How does an antibody grip a site that mixes exposed backbone, nonpolar side chains and scattered acids? Backbone groups need well-aligned hydrogen-bond partners, nonpolar patches need a matching shape, and carboxylates are costly to bury without compensation. This is the problem posed by a stretch of strand, with its neighbouring helices and loops, on the UPF0213 protein HMPREF0201_04142.

The target sequence is: MTSWYLYLIRCTDNRLYTGITTDVSRRFAEHQAGKGAKALRGKGELTLVFHQPIGDRSQALRAEYRIKQLSKTQKERLVDGKVTLEDMLASLQGKTD

Our starting antibody Fv is: VH: QVQLQESGPGLVKPSETLSLTCTVSGFSVSSYRFHWVRQAPGKGLEWLGVIISEDRTNYNTPFTSRLTISVDTSKNQFSLKLSSVTAADTAVYYCAREYELALVHWGQGTLVTVSS VL: EIVLTQSPDFQSVTPKEKVTITCRASQSVYNVLHWYQQKPDQSPKLLIKHMKTLESGIPSRFSGSGSGTDFTLTINSLEAEDAATYYCQQGIQMPTTFGQGTKLEIK

Predicted starting complex, target first:
Amino acid sequence: MTSWYLYLIRCTDNRLYTGITTDVSRRFAEHQAGKGAKALRGKGELTLVFHQPIGDRSQALRAEYRIKQLSKTQKERLVDGKVTLEDMLASLQGKTD
Amino acid sequence: QVQLQESGPGLVKPSETLSLTCTVSGFSVSSYRFHWVRQAPGKGLEWLGVIISEDRTNYNTPFTSRLTISVDTSKNQFSLKLSSVTAADTAVYYCAREYELALVHWGQGTLVTVSS
Amino acid sequence: EIVLTQSPDFQSVTPKEKVTITCRASQSVYNVLHWYQQKPDQSPKLLIKHMKTLESGIPSRFSGSGSGTDFTLTINSLEAEDAATYYCQQGIQMPTTFGQGTKLEIK
Repeated sequence: MTSWYLYLIRCTDNRLYTGITTDVSRRFAEHQAGKGAKALRGKGELTLVFHQPIGDRSQALRAEYRIKQLSKTQKERLVDGKVTLEDMLASLQGKTD
Repeated sequence: QVQLQESGPGLVKPSETLSLTCTVSGFSVSSYRFHWVRQAPGKGLEWLGVIISEDRTNYNTPFTSRLTISVDTSKNQFSLKLSSVTAADTAVYYCAREYELALVHWGQGTLVTVSS
Repeated sequence: EIVLTQSPDFQSVTPKEKVTITCRASQSVYNVLHWYQQKPDQSPKLLIKHMKTLESGIPSRFSGSGSGTDFTLTINSLEAEDAATYYCQQGIQMPTTFGQGTKLEIK
């Protein structure tokens, strides 16, 4: 079964970008080459700071939507390991699905 | 601040299970992303695996059939079990915490010798 | 699996000299490459993360550079305390892997 990953990229301006993919290495390469998300263009050197398997495509899409709604501070808690992805997603229960 | 300390038997007999515990202080083990790395005497670092959430582990390919990494949140500990050990499993075992995909905090290491 | 190959395996060095250690990846790891120092009878210590970011408390004589598959750890003006084994590690994919190590000894 193909597993989807959620990942976070840190930009040089210290912002955190949320994405999903089946292949983190390939997708990060696309972003770094300017061939990925528009939001990452012109951001300088990108740093991959988090990745974790999520499950199937539907689970990944729901996780991406929820995590993209988080503040910078909340995303930093995820990167820092102060909260797991699972716990963060559970705390958002009742907003979707 | 964040400290990790390995503990467990220093001597294990061949064919038995090597069992180690890493006690974490200054940080919650319930956040996961804790790794085990080992180093045979005079050799390099060998990554064993990581636990990234309650039901999600990733083990280095040679160890997938013998290795179990687990967490005990009540004791703020995570552990390693390596079954069917041989002399080739003699090594210093380290626990480590991941931050931003790097291993930023390491325990002091504990030597495990596999001998009759 | 991504193989990291370091060069040299061993180097005898003189204090005050500039030392370079290389790490070559079997496929691109981009900037997700980290460097560790391990002194005799000690745990590894993270020196540099993401190719060039120096960890807090690490002397500025250490630096990292590279791109994609070829990476360099540089020690400007080597000091006696830098005698250690150095490892690179990639974090772009699991299983994460280490280079075989480069041992530096003082002449």

All structures and binding effects here are computed, and none is measured. The prefixes H: and L: mark the antibody's heavy and light chains, and unprefixed residues belong to the target. Numbering runs sequentially along each chain. Each variant is made from, and compared with, the incumbent, our best design so far.

## H:I52F

Can you tell me whether H:I52F, in CDR-H2, loses or gains affinity relative to the starting design?

Result: It gains a great deal of predicted affinity and becomes the incumbent. Isoleucine rests against Q52 alone, whereas phenylalanine covers both Q52 and P53. L:M94 also comes into contact with H51. Aromatic faces pack well against proline rings, which plausibly accounts for much of the gain.

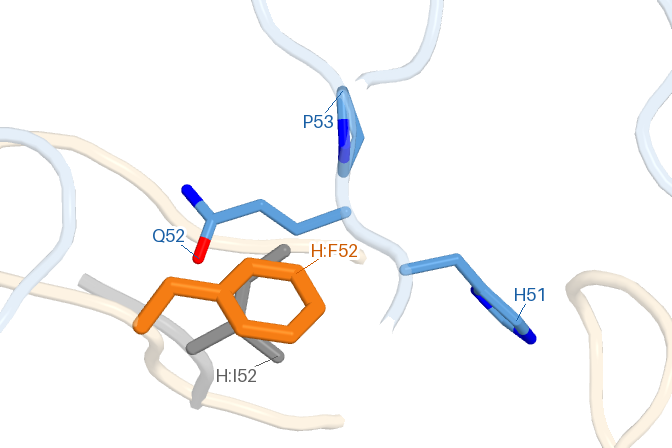
H:I52F is shown with the old side chain in gray, the new one in orange, and target H51, Q52 and P53 in blue. The close-ups each come from a single predicted structure, whose polar contacts are dashed; the text counts only contacts that most of the models share.

## H:R33T

Could H:R33T, in CDR-H1, strengthen the antibody's hold?

Result: No, it reduces predicted binding, so arginine stays. Arginine lies against F50 and hydrogen-bonds to both Q52 and the H51 backbone. Threonine keeps only the Q52 bond, presumably because it is too short to reach the other partners.

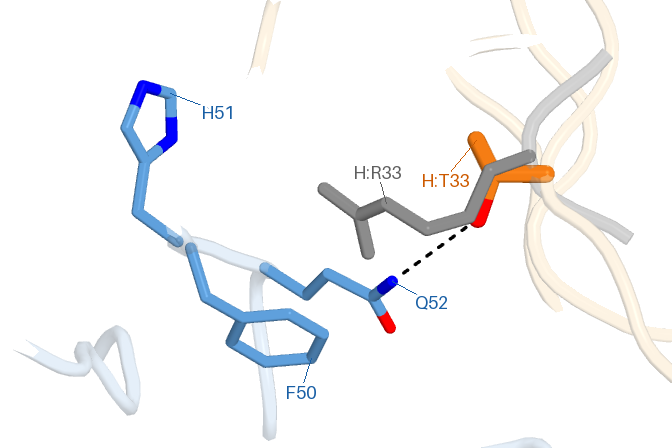
H:R33T is shown with target F50, H51 and Q52.

## H:Y99R

If we make H:Y99R in CDR-H3, does binding suffer?

Result: No, modelled binding improves, and we carry the replacement forward. Tyrosine touches V79 and D80. Arginine gives up V79 but stays against D80 and forms a salt bridge with it. A positive charge seems to suit this acidic spot better than a neutral ring.

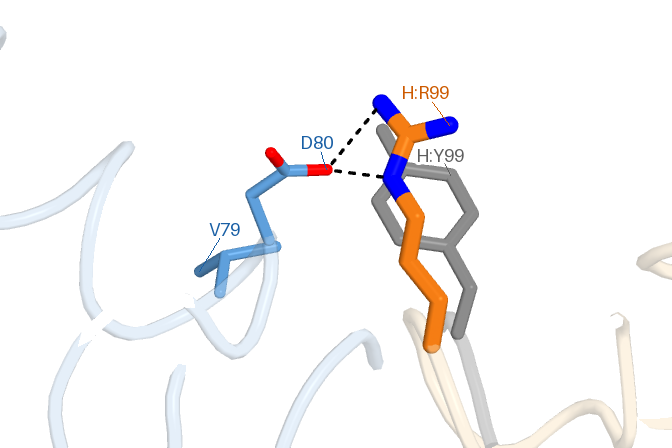
H:Y99R appears beside target V79 and D80.

## H:E100A

Would you say that H:E100A, next along CDR-H3, loses or gains affinity?

Result: Neither, by prediction, and the incumbent stands. Glutamate pairs with R10 and contacts V49 and V79. Alanine instead makes a backbone-to-backbone hydrogen bond with V79, while L:N31 gains a bond to T47. These may offset the losses, or the salt bridge may be worth little once its charges have paid to shed water.

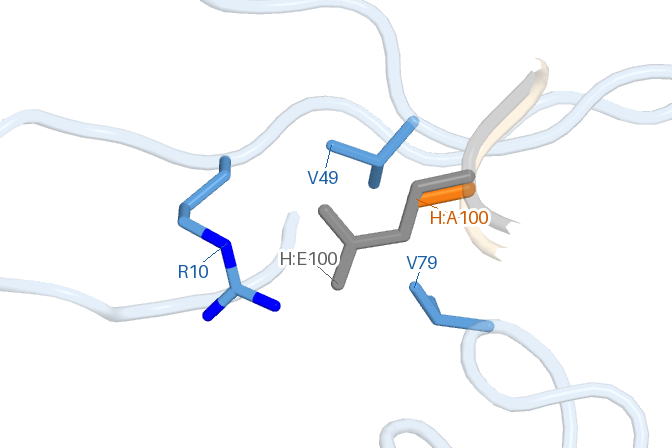
H:E100A is drawn with target R10, V49 and V79.

## H:R33N

Could an amide in CDR-H1, through H:R33N, boost binding?

Result: No, computed binding weakens, and the variant is set aside. Asparagine preserves the Q52 hydrogen bond but, like threonine, misses F50 and the H51 backbone. Elsewhere, H:S53 gains a bond to E86, but H:D55 approaches that same acid and L:V32 leaves L48. Polarity alone apparently cannot stand in for arginine's reach.

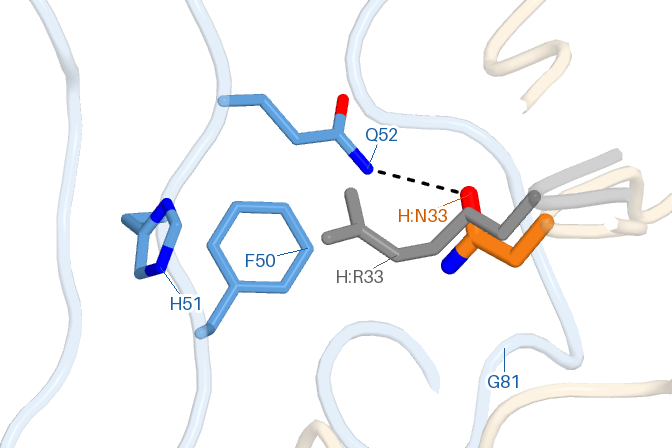
H:R33N is shown with target F50, H51, Q52 and G81.

## H:F52V

If CDR-H2 takes the replacement H:F52V, does binding suffer?

Result: Yes, predicted binding suffers badly, so we keep phenylalanine. Valine still touches Q52 but loses P53, and a new bond from H:S53 to E86 does not rescue it. Both branched aliphatic residues miss the proline and fare much worse than phenylalanine, which supports the idea that covering P53 matters.

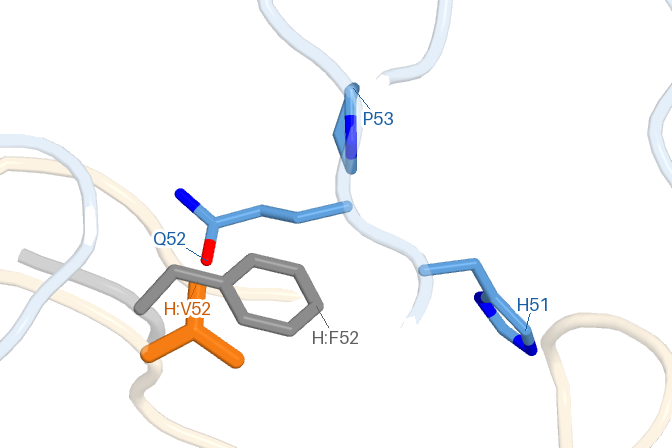
H:F52V appears with target H51, Q52 and P53.

## H:R33G

What do you expect of H:R33G in CDR-H1, a loss of affinity or a gain?

Result: A predicted loss, and arginine remains. Glycine has no side chain and makes no lasting contact with the target. H:R56 also slips off P53, as it does with threonine and asparagine here, so H:R33 may help position the neighbouring loop as well as gripping the strand.

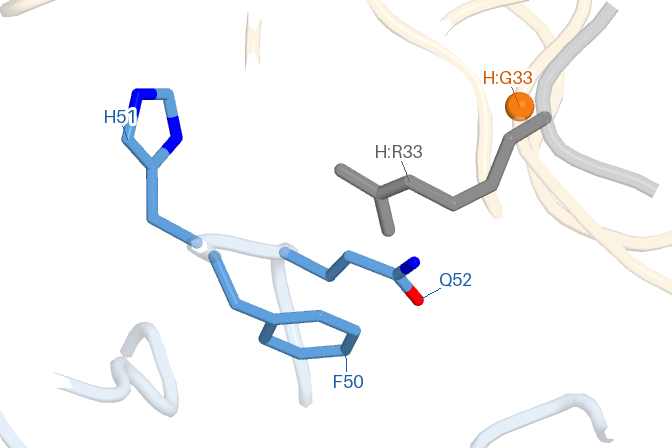
H:R33G is drawn beside target F50, H51 and Q52.

## L:M51N

Could L:M51N, in CDR-L2, tighten binding?

Result: No, binding is expected to stay level, and the incumbent is unchanged. Methionine only grazes E45, and asparagine finds no regular partner. The adjacent salt bridge from L:K52 to E45 disappears too, suggesting that this ion pair contributes little.

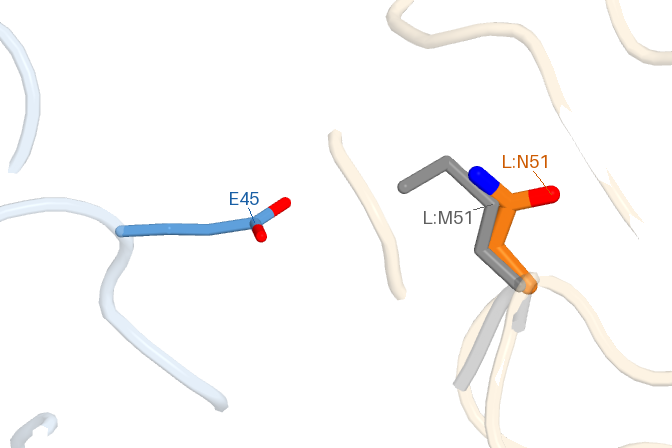
L:M51N is shown with target E45.

## H:R33W

Suppose we put an aromatic side chain into CDR-H1 with H:R33W. Does binding suffer?

Result: Yes, predicted binding falls sharply, and we discard the variant. Its complex cannot be modelled reliably, so there are no new contacts to interpret. One possibility is that a rigid indole cannot follow flexible arginine past F50 to the H51 backbone and Q52.

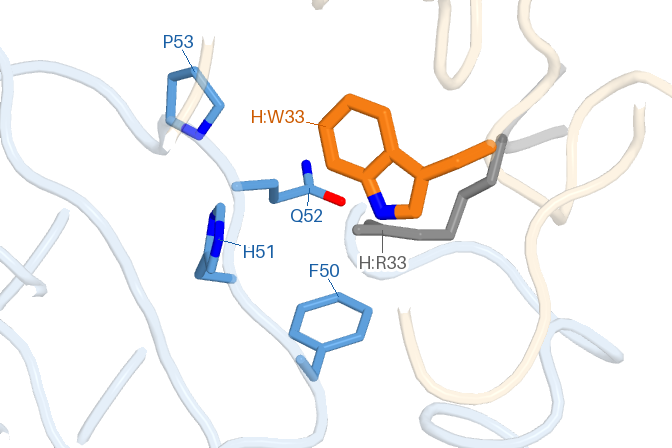
H:R33W is overlaid on the incumbent's pose with target F50, H51, Q52 and P53.

## L:M94H

Does L:M94H, in CDR-L3, lose or gain affinity against the incumbent?

Result: Computed affinity is about the same, so methionine stays. Both side chains lean on target H51. A flexible thioether and a polar ring seem to serve this contact about equally well.

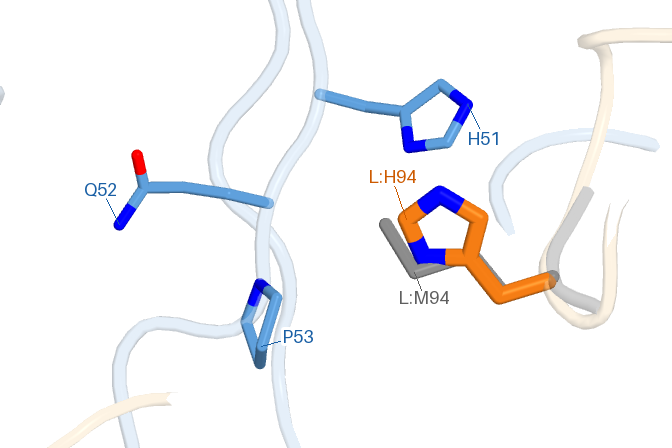
L:M94H appears with target H51, Q52 and P53.

## L:N31Y

Might L:N31Y, in CDR-L1, give a firmer grip?

Result: No, modelled binding is weaker, and we keep asparagine. Its amide hydrogen-bonds to E45 and the L46 backbone, whereas tyrosine merely rests against E45. L:H50 also loses its bond to the L48 backbone. The added bulk is probably a poor exchange for well-placed polar contacts.

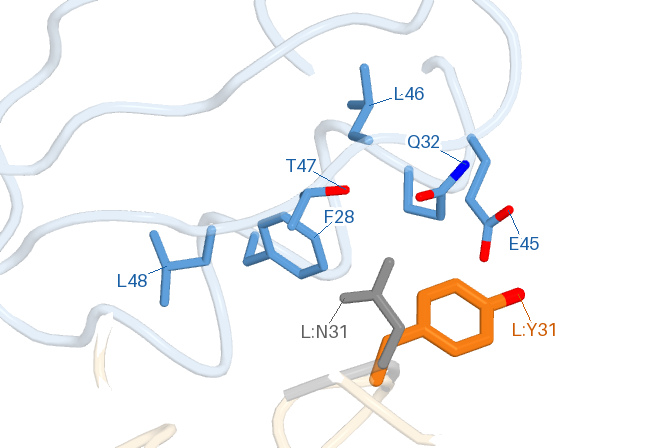
L:N31Y is drawn among target residues including E45, L46, T47 and L48.

## L:I92L

If we swap isomers in CDR-L3 with L:I92L, is binding harmed?

Result: No, it is predicted to hold steady, and the incumbent stands. Leucine keeps the S25 contact and the hydrogen bond from its own backbone to H51. It loses F28, while L:Q93 gains a bond to S25, in what looks like an even trade.

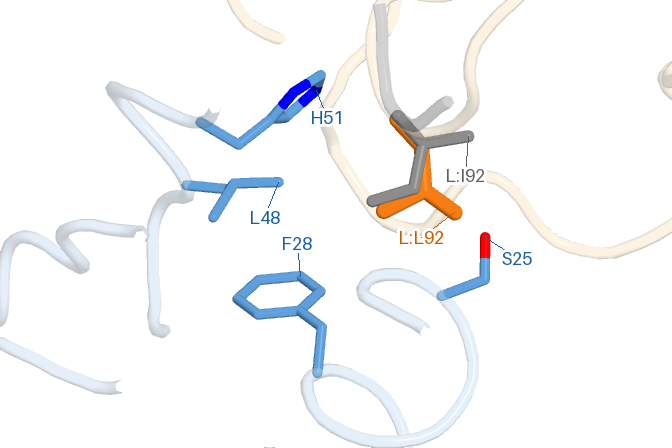
L:I92L is shown with target S25, F28, L48 and H51.

## H:S31T

Can you tell whether H:S31T, which adds a methyl group in CDR-H1, loses or gains affinity?

Result: It gains predicted affinity and becomes the incumbent. Serine bonds to the G81 backbone and touches K82, while threonine only brushes G81, K82 and T84. H:S53 gains a bond to E86, but H:R56 loses its P53 contacts, H:R97 loses its bond to the D80 backbone, and H:E100 comes near the like-charged D80. These contacts do not explain the improvement, especially as the E86 bond also appears in weaker variants.

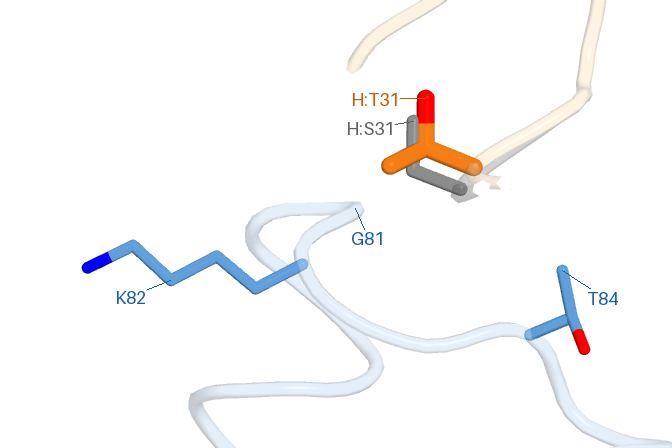
H:S31T appears beside target G81, K82 and T84.

## H:R56L

Could H:R56L, in CDR-H2, boost binding?

Result: No, computed binding stays level, and arginine is retained. Arginine contacts I54, bonds to its backbone and forms a salt bridge with E86. Leucine exchanges all of this for packing against P53, and the bond from H:S53 to E86 goes as well. Nonpolar burial may compensate, perhaps helped by a backbone bond gained from L:I92 to H51.

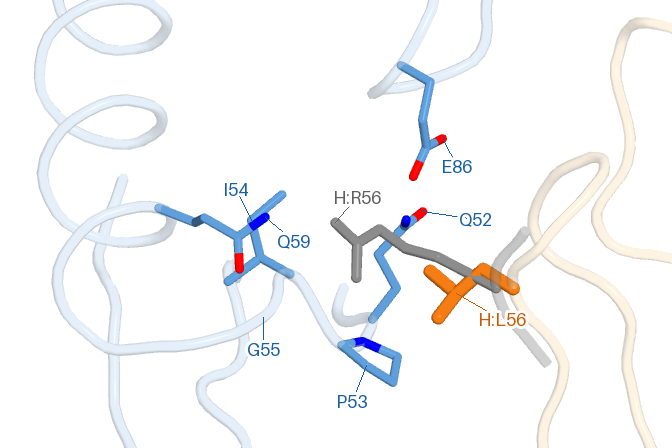
H:R56L is drawn among target residues including P53, I54 and E86.

## L:Y30T

If we make L:Y30T in CDR-L1, does binding suffer?

Result: No, predicted binding holds steady, and the incumbent stays. Threonine touches the same helical residues as tyrosine, F28 and A29, so a large ring seems unnecessary here. Across the interface, H:T31 settles against G81 and K82, and H:R56 regains a bond to the P53 backbone.

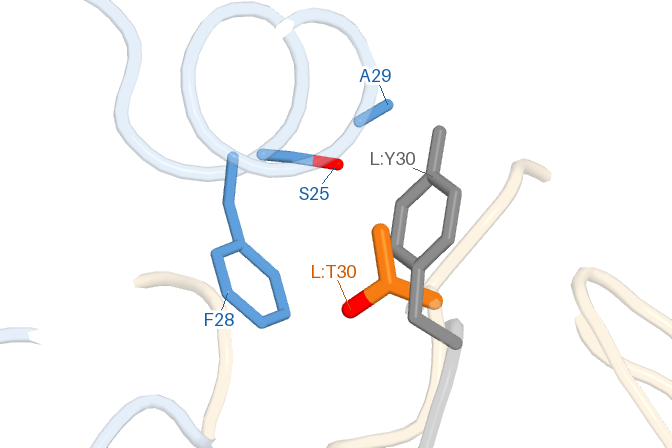
L:Y30T is shown with target S25, F28 and A29.

## What does this target want?

The best design overall carries H:I52F, H:Y99R and H:S31T. It is predicted to bind far better than the starting antibody, with moderate confidence in the modelled interface.

Its sequence is: VH: QVQLQESGPGLVKPSETLSLTCTVSGFSVSTYRFHWVRQAPGKGLEWLGVIFSEDRTNYNTPFTSRLTISVDTSKNQFSLKLSSVTAADTAVYYCARERELALVHWGQGTLVTVSS VL: EIVLTQSPDFQSVTPKEKVTITCRASQSVYNVLHWYQQKPDQSPKLLIKHMKTLESGIPSRFSGSGSGTDFTLTINSLEAEDAATYYCQQGIQMPTTFGQGTKLEIK

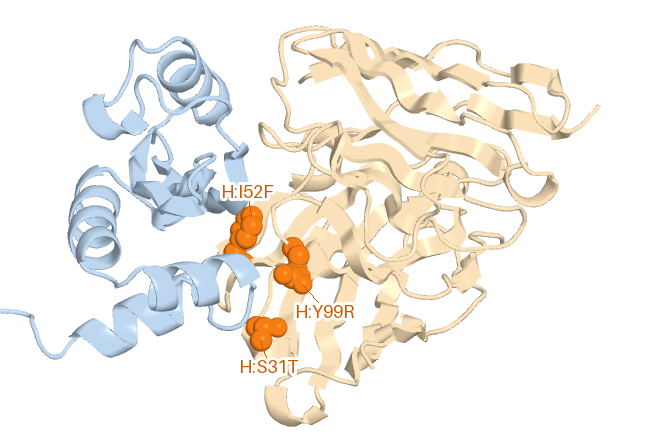
The final complex has the target in pale blue, the antibody in pale orange, and the side chains from H:S31T, H:I52F and H:Y99R as orange spheres.

Above all, the predictions favor a close fit along the target strand from F50 to P53. That means an aromatic ring at H:52 to cover Q52 and P53, and arginine at H:33 to reach F50, the H51 backbone and Q52. H:L101 lies along L48 to H51, although no variant tests its contribution. Near E45 and L46, they prefer a compact hydrogen-bonding amide at L:31.

They also favor arginine over tyrosine at H:99 and threonine over serine at H:31, for less certain reasons. Neither makes a firm contact in the final model, so the salt bridge to D80 seen when H:R99 first appears is only a tentative explanation. The single replacements tried at H:56, H:100, L:30, L:51, L:92 and L:94 leave predicted binding about level, even where a salt bridge is lost.

What should you avoid? The predictions argue against short side chains or tryptophan at H:33, isoleucine or valine at H:52, and tyrosine at L:31. They favor designs that cover the proline from H:52 while keeping the hydrogen bonds from H:R33 and L:N31 to the target's backbone.